The nanobody in this run covered a largely helical surface on a carboxymuconolactone decarboxylase-like domain-containing protein, a patch of hydrophobic side chains bordered by polar residues and a short loop. All structures and binding outcomes here came from a prediction model, and none was tested in the lab.

Target sequence: MESLKEISPDFARYLIEFPFGDIYARPGLDLRQREIATIAALTALGNARPQLEVHIAAGLNVGLSQQEIIEIVMQMAVYAGFPAAINGLNAAKTVFDRHPTS

Starting nanobody: QVQLVESGGGSVQAGGSLRLSCVASGDIGYIQVLGWFRQAPGKEREGVAALAVLYGKTYYADSVKGRFTVSLDNAKNTVYLQMNSLKPEDTALYYCAAGKRVTVGPLQPEKYDYWGQGTQVTVSA

Predicted starting complex, target first:
């Protein structure tokens, strides 16, 4: 986020304001539900591990449990195949190791 | 609708500490940013500290950086402002605020959707 401000301050602003100022601020889905959808989409894409890790951590911050995140990622094996789901589970493990449950 | 109730204000001598609390209730699952603002008599309301819920990032006005800490207890839906090394110029009515969107400039009061009633902090010399 901070490094992007150096290269393109406009893009860094768009990255905050469109997803979180416009899309996430719409009624109908709360932040917990928004993060469920985002984690699923990034897992299925399979090529956005840094963003997936960010959103797994954000999911924990807004009240998703580690088990809920595992279930979200595992479900993507049905639609994006086992390699995407394995990569998603490895990303989740990386985040969980940084944020152990007390 | 979101309700915000501040507590913890009071009088303290310079150099002292206070911790403000703000309990949020209602449709809080939509709140992306929580902020603390203050207004001294004859002055404009100014941003003191803010916290982005999704990423946990905190923001501070230069005048309080290093002395004040904002934090969130998600289990209690309570945002805190720990104020250390208080100065007479920190005397103000302190407000908790909540917003449904994150923008650049989270210390700007016009970016917030919900406001508490305020709690008075008085710091004597």

Residues are numbered sequentially along each chain, not by an antibody scheme. The target's F20 lay at the center of the site, touched by all three CDRs. In CDR1, the binder's G29, Y30 and Q32 covered the target's loop and L31. In CDR2, L54 and Y55 reached the target's Y24, E35, V54 and A58. In CDR3, R101, V102 and V104 ran along the target from R13 to A25.

A script chose the substitutions, and each design was built on and compared with the current lead, the best sequence up to that point.

## Design 1: Y30K

Predicted affinity fell with Y30K in CDR1. The tyrosine had rested against L29 and D30 of the target's loop, whereas lysine kept only D30. Despite their opposite charges, no salt bridge appeared, and the flexible chain probably covered the loop less well than a flat ring.

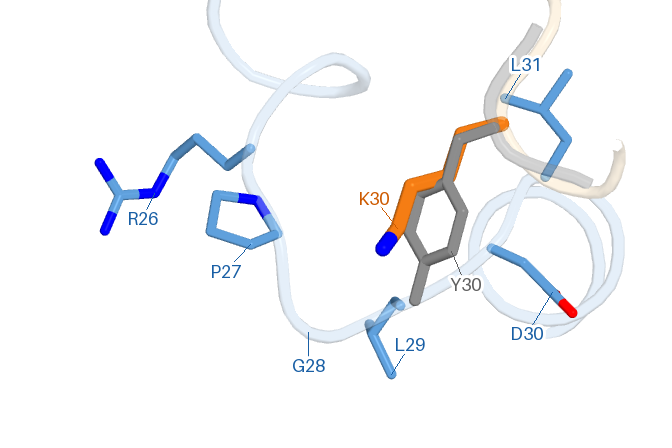
Y30K beside the target's loop from R26 to L31, with the old side chain in gray, the new one in orange and target residues in blue. The close-ups each come from a single predicted structure, whose polar contacts are dashed; some don't hold up in repeat predictions, and the text doesn't count them.

## Design 2: Y55F

Y55F in CDR2 was favored by the calculation and became the current lead. Phenylalanine kept the tyrosine's contacts with the target's F20, V54 and A58, and added H55. This patch is mostly nonpolar, so removing the hydroxyl plausibly spared the cost of burying a polar group without a partner.

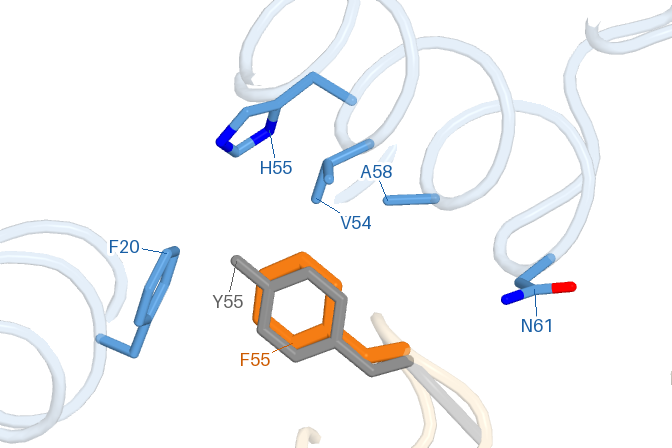
Y55F with the target's F20, V54, H55 and A58.

## Design 3: Y30N and F55Y

Together, Y30N and F55Y sent computed binding sharply down. Asparagine lost the target's L29 and held only D30, while the restored tyrosine at 55 retained only F20. Both CDR1 and CDR2 gave up hydrophobic contact, and either may have contributed.

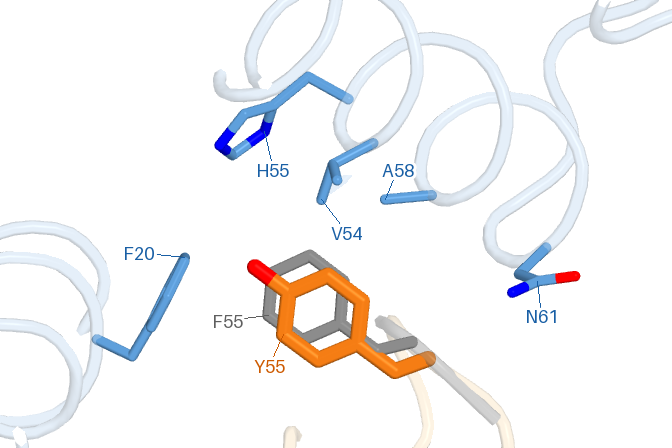
F55Y among the target's F20, V54, H55 and A58.

## Design 4: L54Y and V102T

L54Y with V102T was predicted to destabilize the complex greatly. Tyrosine kept the leucine's contacts and also reached the target's L31 and V62, but the neighboring binder residue F55 lost H55 and A58, as though crowded aside. In CDR3, the more polar threonine held the target's I16 but lost F20, and R101 slipped off A25.

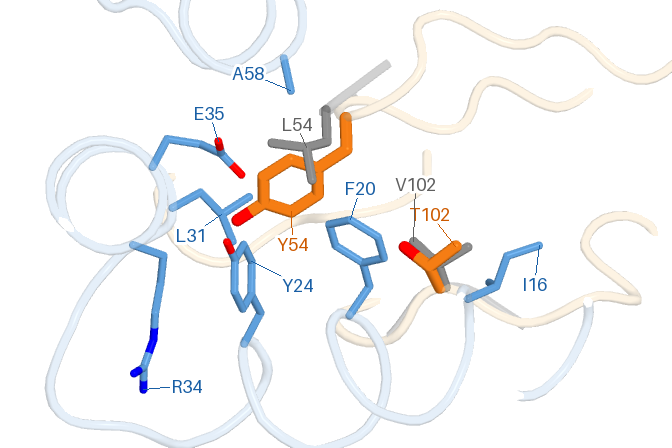
L54Y and V102T with the target's I16, F20, Y24, L31, E35 and A58.

## Design 5: Q32W and G56K

The calculation disfavored Q32W combined with G56K. Tryptophan still touched the target's F20 and L31 but lacked the glutamine's hydrogen bond to the F20 backbone. Lysine made firmer contact with the target's N61 than glycine had.

Elsewhere, the binder's R101 lost its hydrogen bond to G21, and V102 traded I16 for G21. A new bond from the binder's Y30 to the G28 backbone apparently did not make up for these losses.

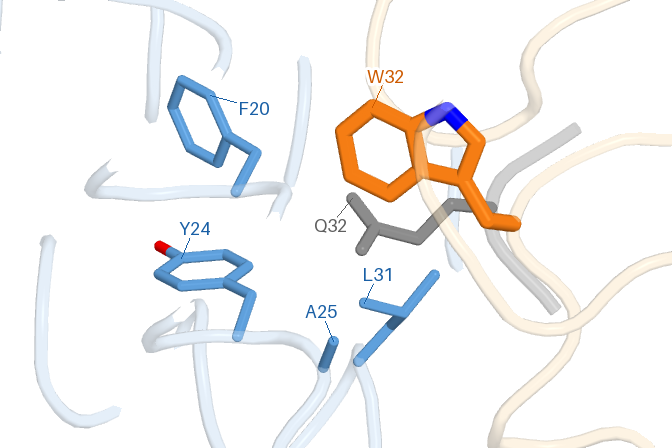
Q32W near the target's F20, Y24, A25 and L31.

## Design 6: V53T and G56D

V53T and G56D left predicted affinity about where it was, and neither was kept. Position 53 went from grazing the target's N61 and V62 to grazing L31 and N61, while 56 stayed marginally in touch with N61. With so little buried, polar side chains probably cost little and offered little.

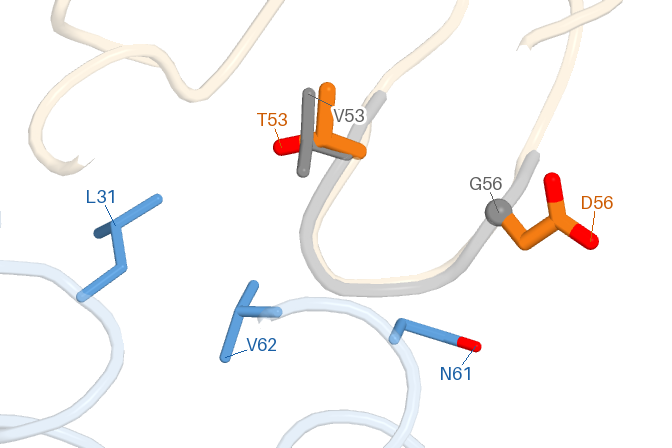
V53T and G56D beside the target's L31, N61 and V62.

## Design 7: Y30D

Computed binding went down with Y30D. Where tyrosine had lain against the target's L29 and D30, the short aspartate only brushed the loop. Repulsion from the target's D30 may have added to the cost, but lysine had also lowered predicted affinity here, making loss of the ring the simpler shared explanation.

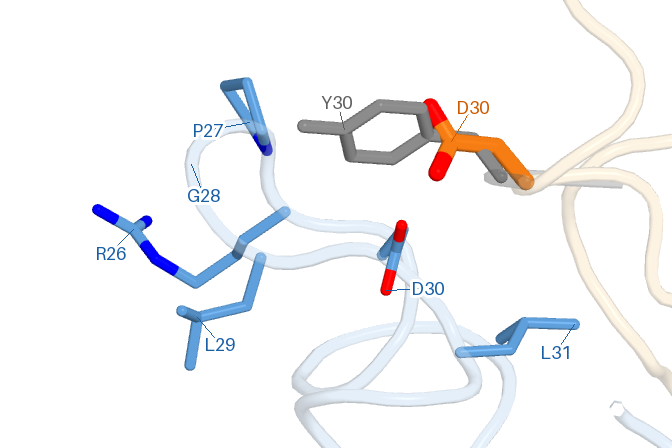
Y30D alongside the target's L29, D30 and L31.

## Design 8: A52T and G99A

Predicted affinity rose with A52T in CDR2 and G99A in CDR3, and both entered the current lead. Neither position touched the target consistently, before or after. However, the binder's L54 gained the target's V62, and V102 formed a backbone-to-backbone hydrogen bond with F20. The substitutions may have shaped or stiffened the loops from behind, though their separate roles were not tested.

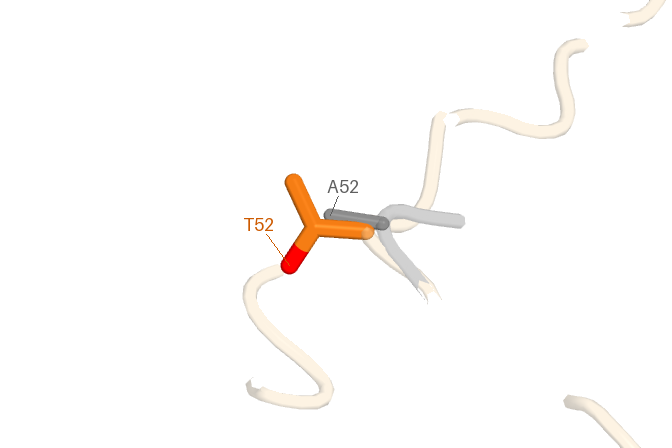
A52T, with no target residue close enough to be drawn.

## Design 9: F55L and T103I

F55L paired with T103I was disfavored by the calculation. Leucine lost the ring's contacts with the target's F20 and H55 and only skimmed V54, A58 and N61. Isoleucine settled against the target's E17, which threonine had hardly reached, but that seemed a poor exchange for a well-filled hydrophobic patch.

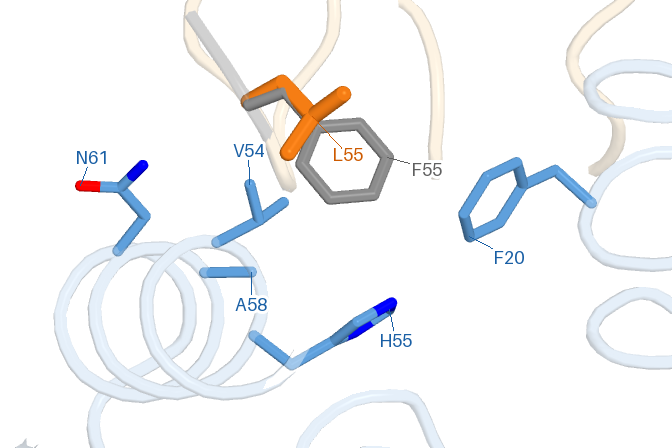
F55L facing the target's F20, V54, H55 and A58.

## Design 10: I31V and T103S

Computed binding held roughly steady with I31V and T103S, so the current lead stayed. Each substitution removed a methyl group from a peripheral side chain. The binder's residue 31 still just reached the target's L31, and 103 remained at the fringe of I16 and E17.

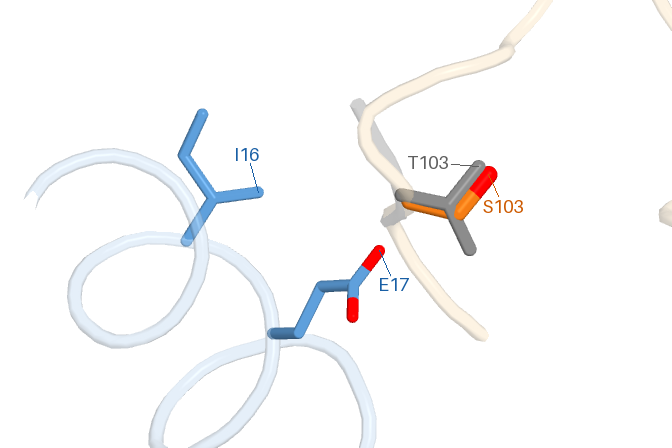
T103S next to the target's I16 and E17.

## Design 11: Y30N and I31A

With Y30N and I31A, predicted affinity fell steeply. Asparagine kept none of the tyrosine's steady contact with the target's loop, while alanine, like isoleucine, only grazed the target's L31. The binder's G29 also lost its backbone hydrogen bond to that leucine, and Q32 no longer lay against F20. Shrinking two adjacent side chains seems to have loosened CDR1 as a whole.

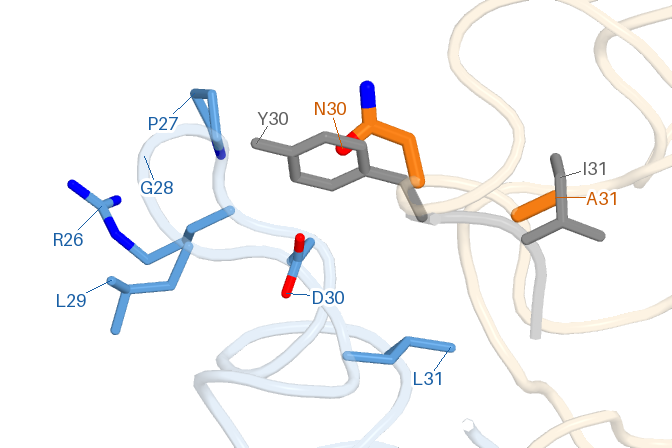
Y30N and I31A along the target's loop from R26 to L31.

## Design 12: I31L and F55Y

The calculation strongly disfavored I31L with F55Y. Position 31 remained peripheral, and tyrosine kept the target's F20, V54 and A58 but lost H55. The binder's Y30 even gained P27, and V53 gained the target's L31. The direction matched the earlier preference for phenylalanine at 55, but the contacts did not explain the size of the drop.

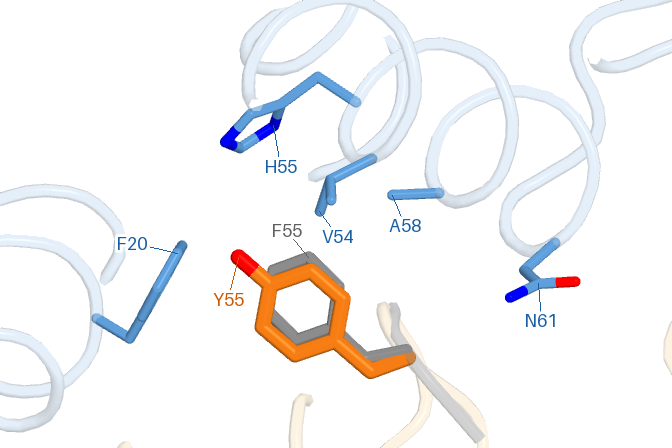
F55Y against the target's F20, V54, H55 and A58.

## Design 13: F55L

On its own, F55L was predicted to destabilize the complex. Leucine again lost the target's F20 and H55 and made only glancing contact with V54, A58 and N61. This substitution was therefore enough to account for the decline in design 9. Being hydrophobic did not suffice, and the patch seemed to need the ring's reach and breadth.

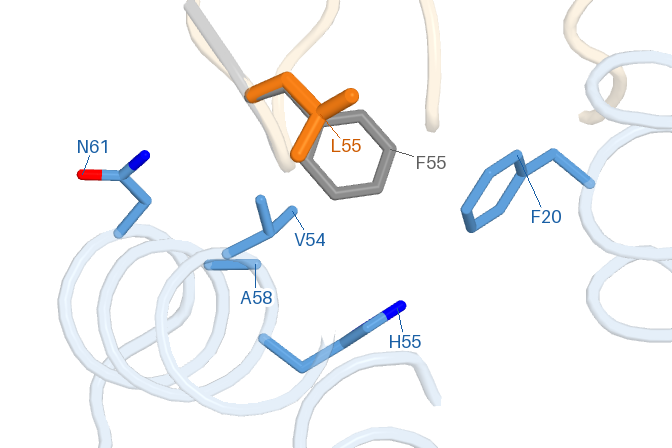
F55L with the target's F20, V54, H55 and A58.

## Design 14: G29S and F55K

G29S and F55K brought computed binding down. Serine preserved the backbone hydrogen bond to the target's L31 and added contact with D30. Lysine reached the target's F20 and V54 but lost H55 and A58. Placing a charge beside this nonpolar patch was the likelier cause, although serine was not tested alone.

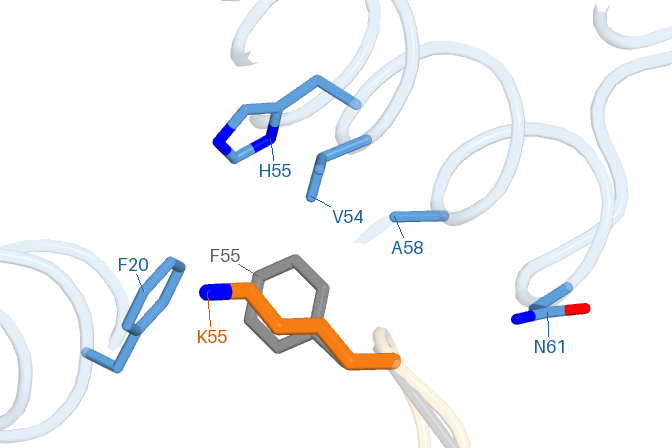
F55K near the target's F20, V54, H55 and A58.

## Design 15: G29A and F55M

Predicted affinity also fell for G29A with F55M. Like serine, alanine kept the bond to the target's L31 and touched D30. Methionine held the target's F20, V54 and A58 but lost H55. A flexible chain may have filled the space less snugly than a rigid ring, though losing glycine's backbone freedom could also have mattered.

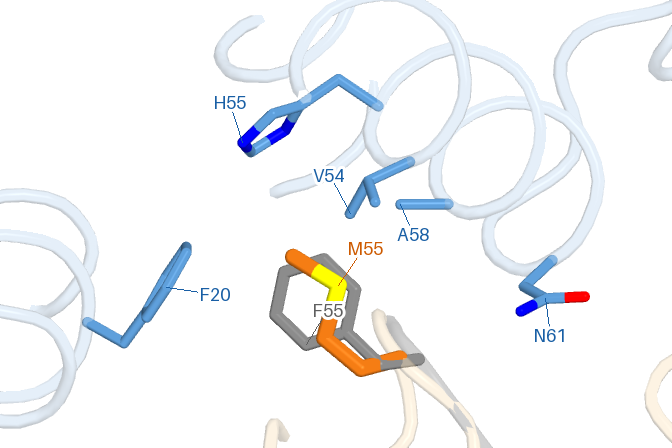
F55M beside the target's F20, V54, H55 and A58.

## Design 16: G56L and V102M

G56L and V102M were predicted to stabilize the complex, and both joined the current lead. Leucine rested against the target's N61, which glycine had scarcely reached. Methionine kept the valine's contacts with I16 and F20 and the backbone hydrogen bond to F20, while the binder's V104 gained I16. Larger nonpolar side chains probably buried more surface, but the credit could not be assigned to either one.

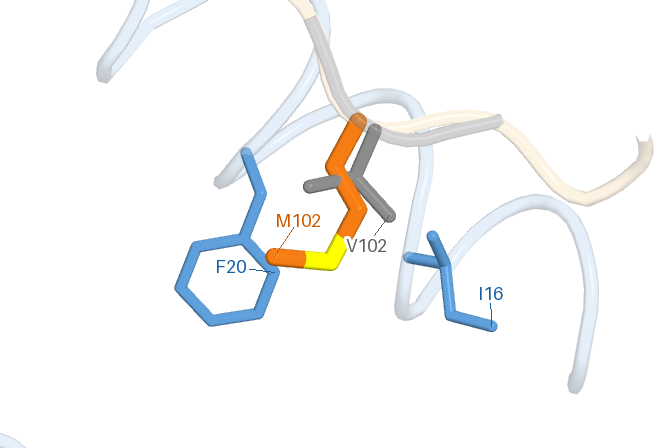
V102M against the target's I16 and F20.

## Design 17: L54F and T103Y

Computed binding went far down with L54F and T103Y. Phenylalanine retained the leucine's contacts and added the target's L31, and tyrosine made fuller contact with E17 than threonine had. Yet the binder's F55 lost A58, as it had with L54Y, again suggesting that a ring at 54 crowded its neighbor.

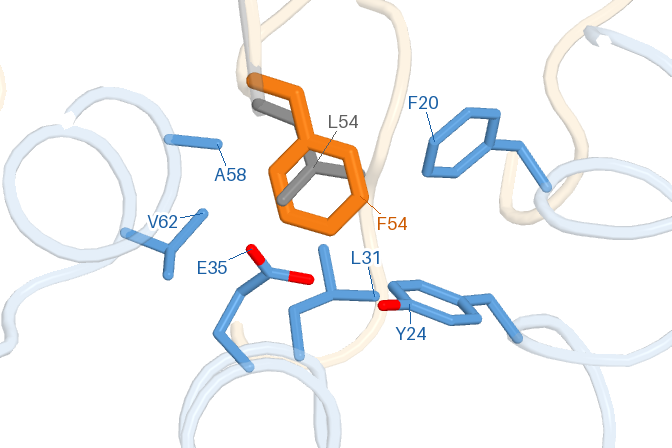
L54F among the target's F20, Y24, L31, E35, A58 and V62.

## Design 18: Y30R and L54F

Y30R with L54F was heavily disfavored by the calculation. Arginine kept the contacts that tyrosine now made with the target's P27, L29 and D30, and hydrogen-bonded to the A25 backbone. Phenylalanine matched the leucine's contacts, but the binder's F55 again lost A58, and V104 lost contact with the side of E17. Every design with a ring at 54 saw a large predicted drop, pointing toward that position, although none isolated it.

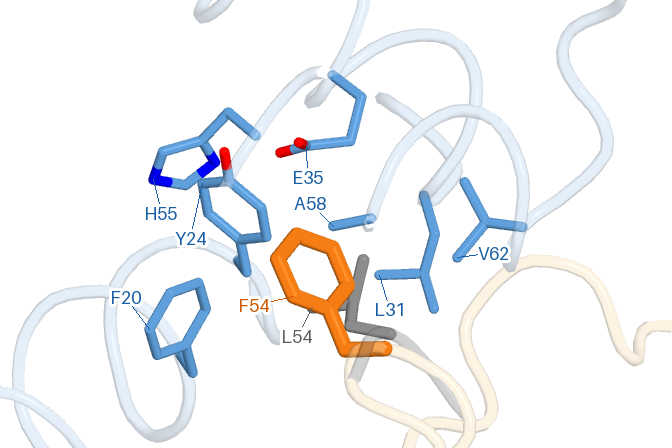
L54F with the target's F20, Y24, E35, H55, A58 and V62.

## What the target wants

Design 16 was the best overall, carrying A52T, Y55F, G56L, G99A and V102M. Its modelled interface was confident, and its predicted affinity was far above that of the starting nanobody.

Final nanobody: QVQLVESGGGSVQAGGSLRLSCVASGDIGYIQVLGWFRQAPGKEREGVAALTVLFLKTYYADSVKGRFTVSLDNAKNTVYLQMNSLKPEDTALYYCAAAKRMTVGPLQPEKYDYWGQGTQVTVSA

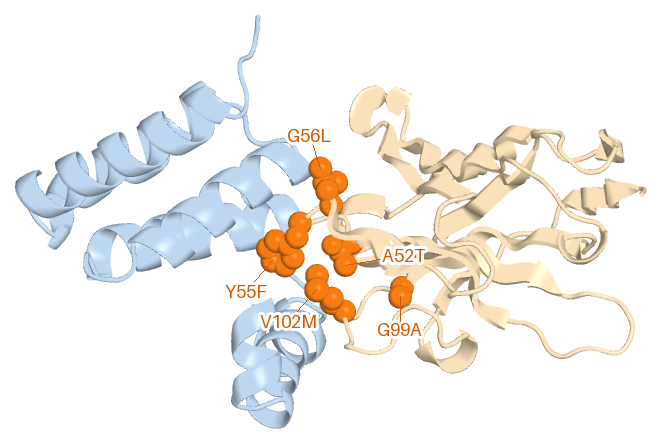
The final complex, with the target in pale blue, the binder in pale orange and side chains that differ from the start as orange spheres.

The predictions favored a close nonpolar fit around the target's F20. The clearest preference was for phenylalanine at binder position 55, against F20, V54 and A58. Beside it, leucine suited 54, and tyrosine at 30 covered the target's loop. Valine or methionine at 102 held I16 and F20, with methionine favored as a pair with leucine at 56. Threonine at 52 and alanine at 99 were favored together, apparently as support for the loops.

The final model also retained hydrogen bonds to the target's backbone, including G29 to L31, Q32 to F20, R101 to G21 and N74 to N61, along with a salt bridge from R101 to the target's D22. Binder positions 31, 53 and 103 were peripheral and tolerated some conservative changes.

The calculations argued against short or charged side chains at 30, a hydroxyl or a non-aromatic residue at 55 and, less directly, rings at 54 or tryptophan at 32. Extra contacts did not raise predicted affinity when they came at the expense of a neighbor's fit.